The target is fatty acid binding protein 5 from Sauria.

Target sequence: MAIDALLGKWCLVSSEGFEEYMKELGVGMAMRKMGSMAKPDVYIIKDGDTITIKTESTFKTSQFSFKLGEKFEENTLDGRKTQTLVSLKDDGSLIQEQEWDGKKTTITRKLVDGQLVVVSSVPLSDLQVLLVGSLKCNS

Starting binder sequence: MSRREVRRELRRFSPKQRLGLTAMANLYGANIIIPPGVDSDRTVESLSDDNFEFLAMLVSVMVAEQ

Backbone model:
Amino acid sequence: MAIDALLGKWCLVSSEGFEEYMKELGVGMAMRKMGSMAKPDVYIIKDGDTITIKTESTFKTSQFSFKLGEKFEENTLDGRKTQTLVSLKDDGSLIQEQEWDGKKTTITRKLVDGQLVVVSSVPLSDLQVLLVGSLKCNS
Amino acid sequence: MSRREVRRELRRFSPKQRLGLTAMANLYGANIIIPPGVDSDRTVESLSDDNFEFLAMLVSVMVAEQ
């Protein structure tokens, strides 16, 4: 099952590209230092048909659960109530589509050279948030 | 910062600052979406207290660096 390749614990690997990306967005030095200190871990866990994605960092822990191909109402951390569908593409990418108030956000999670890459796109903006994850870790 | 103060500051943020704040929040998996064209007042009003405190912290750091 292609989802099996995404399961496990993913630790953020520090990347020069991430700091330069944040500079390009106008994020100041203090904020960038906070980001580098947070060191988020991402867990992708399967229990039966239910998949849970959990993010743990120094500042914030969040999680949500779903079944592939089944729309559900998601209460996002920013207060949106979305109709959300998570599906698996033939290339192994996990695609989370959120729809609310006539808008749509797509979050793509995929493996690139052994790293979990998370990209978000938002309607009316070309914003893509690149989180370069790394190898599964034993922490 | 109060919710009123955070709403006021977010209205004054440039499009680039909004994108940067959104990118930071998504790094932590918070999924707070306030890029240009999104109603930031509604977002701030809808947040749980815990998530609001997180957003308020990020906003306060960005304001302090102006």

All structures and binding outcomes here are computed, and none has been measured.

The first design carries Asn26→Arg/Glu65→Asp, and predicted binding moves upward. Asn26, on binder helix 2, only grazes target Val129. Arginine reaches farther, hydrogen-bonding to target Thr105 and Ser120 and lying against Ile107 and Leu131, despite the like charge of nearby Arg80. On helix 4, the shorter Asp65 shifts its hydrogen bonds from the backbone of target Met29 and Ala30 to that of Ala30 and Met31. Either edit could be responsible, and both enter the new parent.

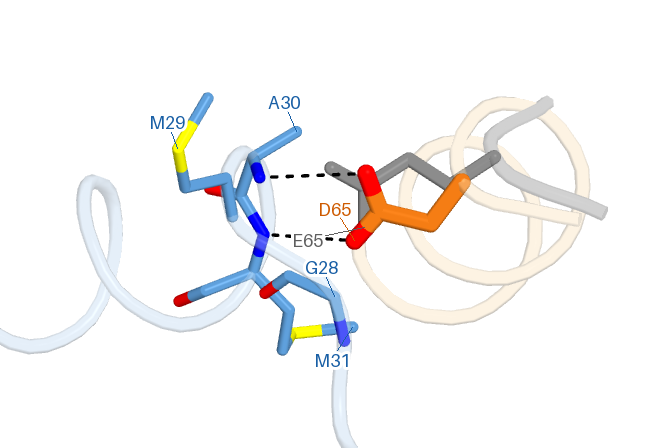
Glu65→Asp beside target Gly28, Met29, Ala30 and Met31, with the old side chain gray, the new one orange and target residues blue. In every panel, a dashed line is a polar contact in that particular model; the text goes by what most predictions agree on, which may be fewer bonds.

On this prediction, Gly29→Ala/Asn51→Pro would make binding much weaker. In the parent, the backbone of loop residue Gly29 hydrogen-bonds to target Ser62, while Asn51 bonds to target Lys60 and the Leu77 backbone. The variant has no reliable pose. Alanine may restrict the loop, or proline may disturb helix 4. The parent stays.

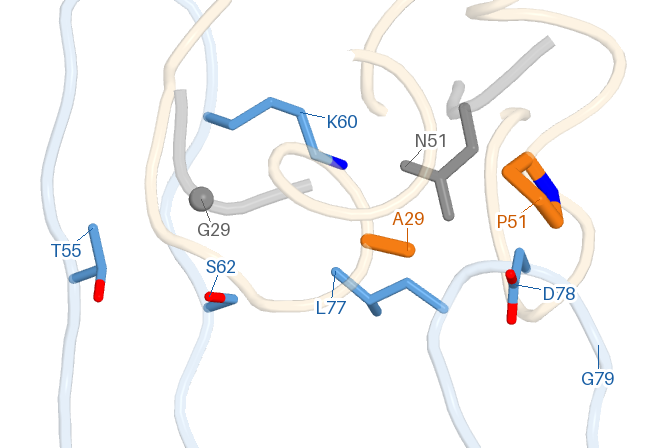
Gly29→Ala/Asn51→Pro laid onto the parent's pose, with target Thr55, Lys60, Ser62, Leu77, Asp78 and Gly79.

For Leu47→Phe/Leu58→Tyr, the binding outlook is likely negative. The binder's Leu47 rests on target Asp78, and its Leu58 on target Met31 and Met34. Aromatic rings may be too bulky here, but the model cannot place this design with confidence, and it is dropped.

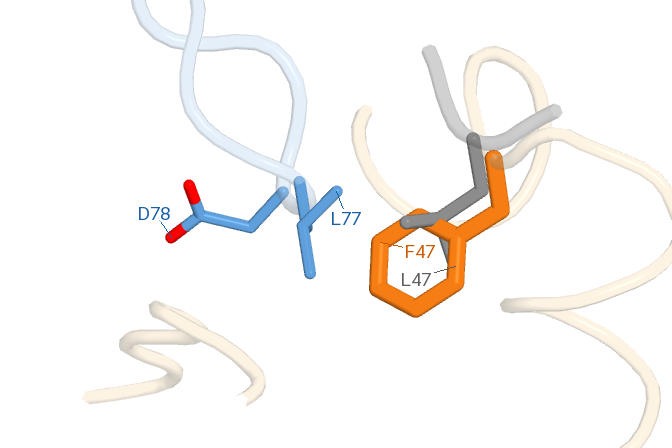
Leu47→Phe with target Leu77 and Asp78.

Gly20→Ala/Asn31→Glu sends predicted binding upward. Alanine's methyl group turns a faint helix 2 contact into packing against target Met22 and Leu25. In the following loop, Glu31 replaces a loosely engaged asparagine, forming a salt bridge with target Arg80 and a hydrogen bond to Gln98. These gains apparently outweigh its closeness to the negative target Glu74 and the loss of binder Arg26's hydrogen bonds. This design becomes the parent.

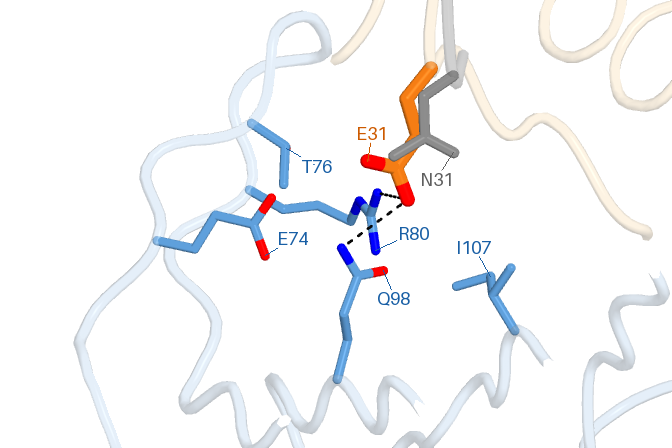
Asn31→Glu among target Glu74, Thr76, Arg80, Gln98 and Ile107.

Leu19→Asp/Arg42→Tyr/Asp50→Pro/Met62→Ile is predicted to make binding much weaker. Asp19 gains a hydrogen bond to target Ser125 but puts a charge against Leu25 and Leu127. Tyr42 and Pro50 lose light contacts with target Asp101 and Lys60, and Ile62 keeps target Met31 but loses Val27. The poorly suited charge or the helical proline could explain the fall. None of these edits is kept.

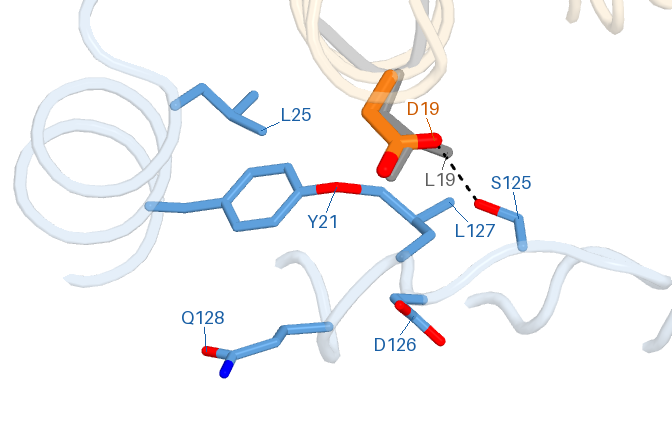
Leu19→Asp near target Tyr21, Leu25 and Ser125 through Gln128.

The binding outlook for Val38→Ile/Asn51→Gln is likely negative. Loop residue Val38 leans on target Lys103, whereas isoleucine finds no lasting partner. Gln51 trades the hydrogen bond to target Lys60 for packing against Leu77. Binder Leu19, Arg26 and Leu27 also lose contacts, so the cost may be spread out. The parent is unchanged.

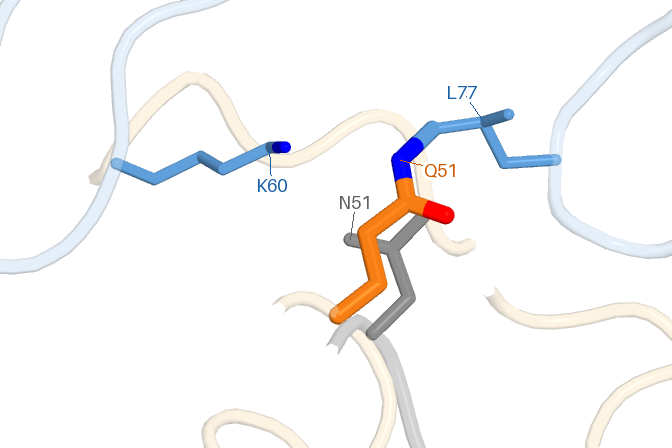
Asn51→Gln with target Lys60 and Leu77.

With Leu21→Ile/Asn51→Gln, predicted binding moves in no clear direction. Leu21, on helix 2, only brushes target Met31, so there is little for isoleucine to lose. Gln51 again exchanges target Lys60 for Leu77, which suggests that this trade need not be costly. The parent stays.

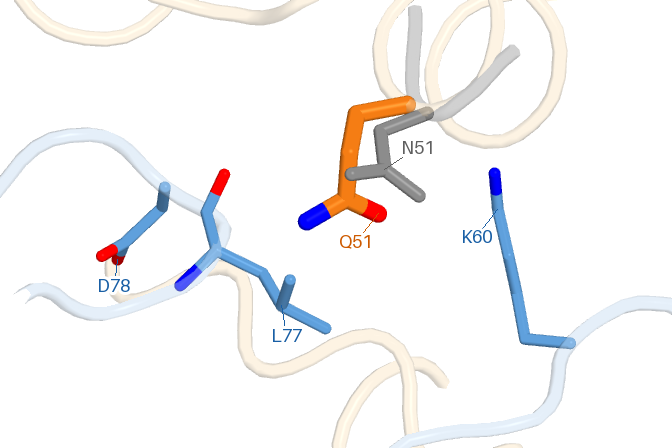
Asn51→Gln with target Lys60, Leu77 and Asp78.

On this prediction, Ala20→Glu/Tyr28→Trp would weaken binding sharply. Glu20 leaves target Met22 and Leu25 for Val27, bringing a charge to a nonpolar patch. Tyr28, on helix 2, sits among target Met34, Ala38, Ser57 and Phe59 and hydrogen-bonds to the Met34 backbone. Tryptophan still packs extensively but loses that bond. Either change may contribute, and both are discarded.

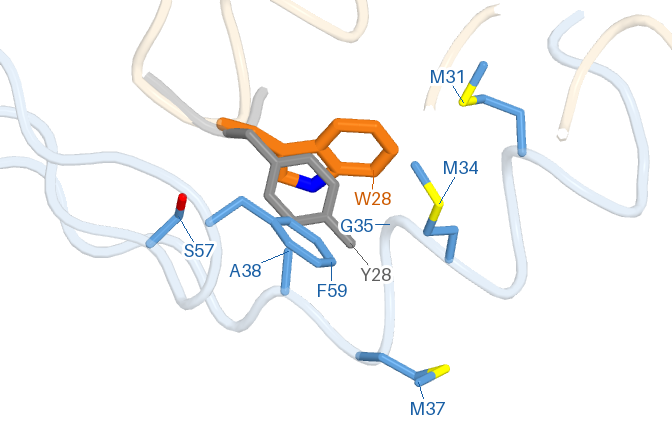
Tyr28→Trp among target Met31, Met34, Gly35, Met37, Ala38, Ser57 and Phe59.

Tyr28→Ile/Asn51→Glu has a likely negative binding outlook. The smaller Ile28 still touches target Ser57 and Phe59, but loses Met34, Ala38 and tyrosine's hydrogen bonds. Glu51 gives up the bond to target Lys60 and lies against Leu77. Both replacements of Tyr28 suggest that its ring and hydroxyl work together, though neither is tested alone. The parent stays.

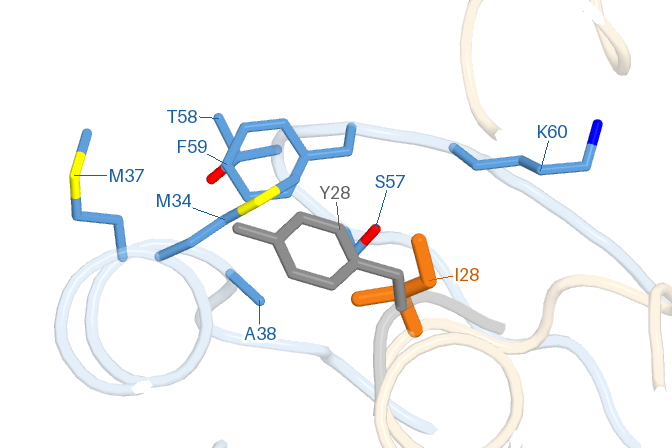
Tyr28→Ile among target Met34, Met37, Ala38 and Ser57 through Lys60.

Ala30→Arg/Glu31→Leu/Gly37→Lys/Asp65→Glu sends predicted binding steeply downward, leaving no trustworthy pose. Leu31 cannot form the salt bridge to target Arg80. Arg30 and Lys37 add positive charge where the parent's loop approaches target Lys60 and Lys103, inviting repulsion. Glu65 lengthens a side chain that bonds to the target backbone, although the starting design accommodates it. All are dropped.

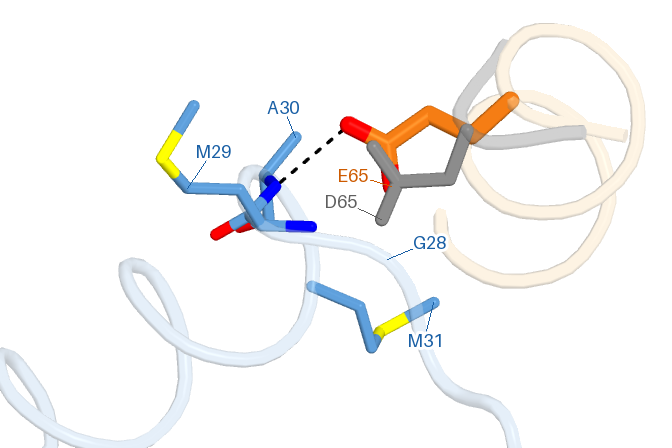
Asp65→Glu beside target Gly28, Met29, Ala30 and Met31.

Asp50→Gln/Asn51→Glu is expected to make binding weaker. On helix 4, Gln50 swaps a faint contact with target Lys60 for a hydrogen bond to the Phe59 backbone, and Glu51 turns its hydrogen bond with Lys60 into a salt bridge. These apparent gains do not explain the result, though binder Met24 and Arg26 lose some packing. The parent is retained.

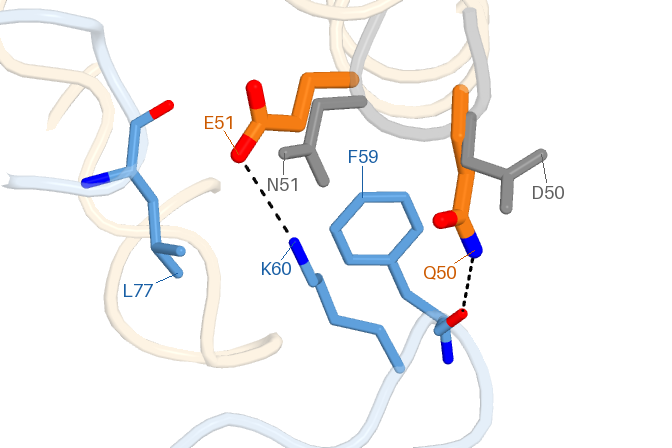
Asp50→Gln/Asn51→Glu with target Phe59, Lys60 and Leu77.

For Thr22→Ile/Asn51→Asp, the binding outlook is likely negative. Position 22, on helix 2, stays marginal, grazing target Val122 instead of Gln128. Asp51 forms a salt bridge with target Lys60 and touches Leu77, while binder Leu19, Ala20 and Arg26 lose contacts. A salt bridge alone seems insufficient, perhaps because charged groups must shed water to pair. The parent stays.

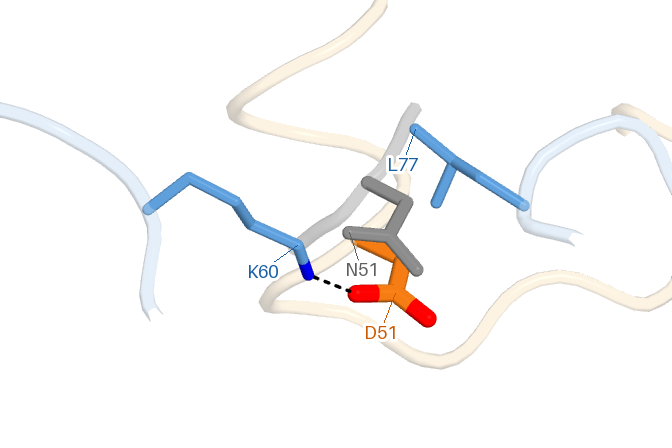
Asn51→Asp with target Lys60 and Leu77.

Thr22→Glu/Pro35→Ala leaves predicted binding about level. Glu22, like threonine, hardly reaches the target. In the binder loop, Ala35 preserves proline's contact with target Val122, suggesting that the ring is dispensable. The edits are not carried forward.

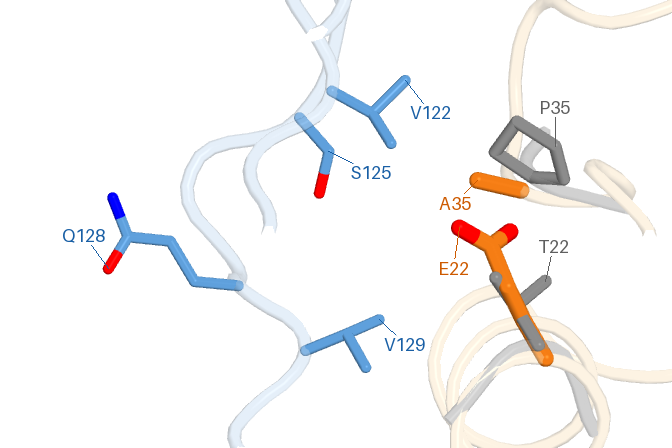
Thr22→Glu/Pro35→Ala near target Val122, Ser125, Gln128 and Val129.

On this prediction, Phe54→Trp/Leu58→Ile would make binding weaker. Phe54 lies against target Phe59, but the larger tryptophan only skims it. One turn along helix 4, Ile58 contacts target Met31 in place of Met34. This face of the helix may fit poorly with a bigger ring or with branching near the backbone. The parent is unchanged.

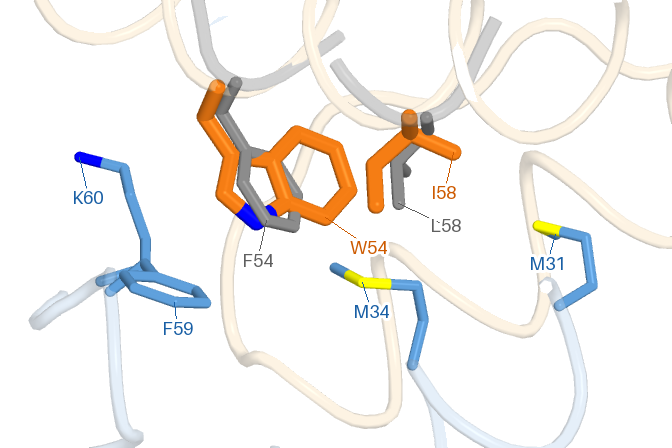
Phe54→Trp/Leu58→Ile with target Met31, Met34, Phe59 and Lys60.

Ile33→Leu/Leu58→Ala has a likely positive binding outlook. Loop residue Leu33 keeps isoleucine's backbone hydrogen bond to target Asp78 and its packing against Arg80 and Trp100. Ala58 still touches target Met34, which binder Phe54 now reaches as Met57 lets go, and binder Glu31 adds a backbone bond to target Asp78. Less bulk at 58 may let the binder settle closer, consistent with the tyrosine and isoleucine designs, but the edits are not tested separately. This design becomes the parent.

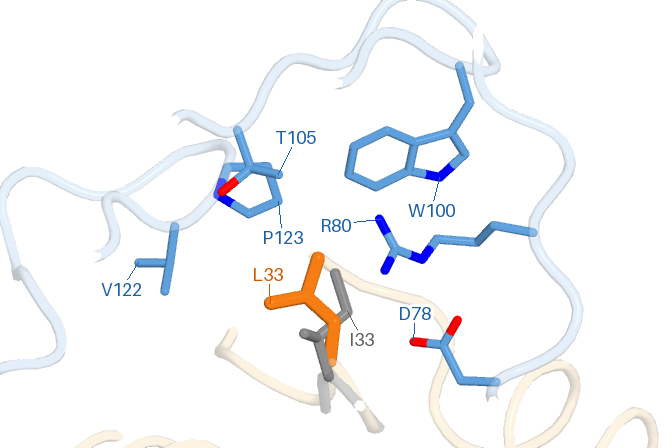
Ile33→Leu among target Asp78, Arg80, Trp100, Thr105, Val122 and Pro123.

With Pro35→Ala/Val38→Ile/Ser46→Arg/Asn51→Gln, predicted binding moves upward. Ala35 keeps target Val122, and Ile38 nestles against target Trp100, Lys103 and Pro123, where valine only grazes Pro123. On helix 3, Arg46 firms up serine's faint contact with target Gly79, despite the nearby Arg80. Gln51 exchanges its hydrogen bonds for packing on target Leu77, while binder Asp50 forms a salt bridge with Lys60. Val38→Ile/Asn51→Gln fares worse in an earlier parent, so its effect seems to depend on the surrounding residues. All four edits are kept.

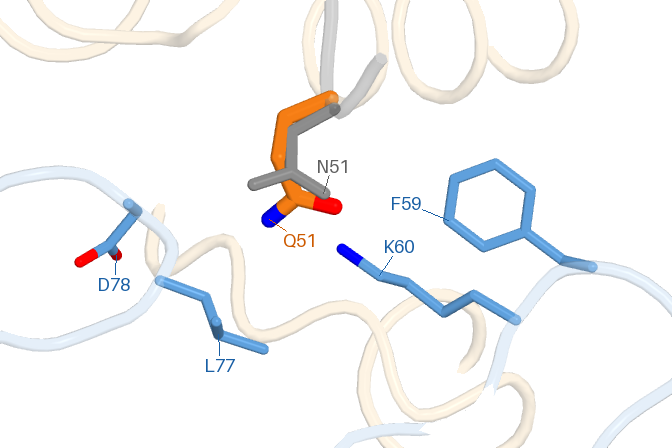
Asn51→Gln with target Phe59, Lys60, Leu77 and Asp78.

This design is the best overall, with a confidently modelled interface and predicted binding far stronger than at the start.

Final binder sequence: MSRREVRRELRRFSPKQRLALTAMARLYGAEILIAPGIDSDRTVERLSDDQFEFLAMAVSVMVADQ

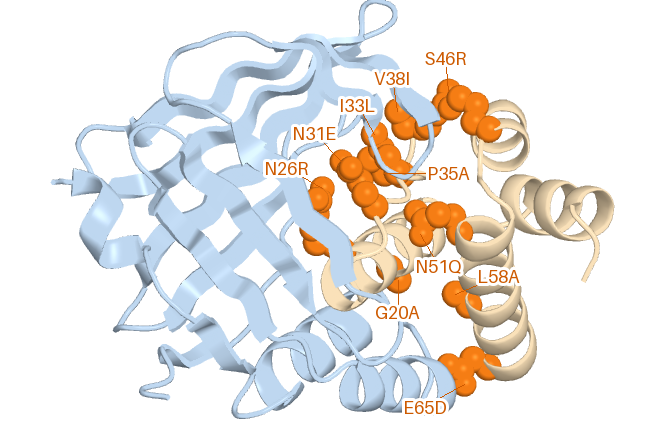
The final complex, with the target pale blue, the binder pale orange and side chains that differ from the start as orange spheres.

The predictions favor a binder that covers the target's methionine-rich helices with well-fitted nonpolar side chains. On helix 2, that means a small residue such as Ala20 against target Met22, with Met24 and Leu27 against target Phe18 and Gly35. Tyr28 supplies both a ring for packing and a hydroxyl for the target backbone. On helix 4, Phe54, a small Ala58, Val61 and Met62 cover target Phe59, Met34 and Met31, while Asp65 accepts hydrogen bonds from the backbone of target Gly28, Ala30 and Met31.

In the binder's central loop, the predictions favor keeping Gly29 by target Ser62, an acid at 31 facing target Arg80 and Gln98, and aliphatic residues at 33 and 38 against target Trp100. Binder Arg42 and Asp50 pair with the opposite charges of target Asp101 and Lys60. Arg26 arrives with a predicted gain but loses its early contacts, so its value is uncertain, and positions 21, 22 and 35 appear tolerant.

The predictions disfavor replacing Tyr28, putting acids at 19, 20 or 51, adding positive charge at 30 and 37, introducing proline into helix 4, or using larger rings at 54 and 58. Every design combines edits, so these preferences are inferences about combinations, and any single edit may behave differently in another parent.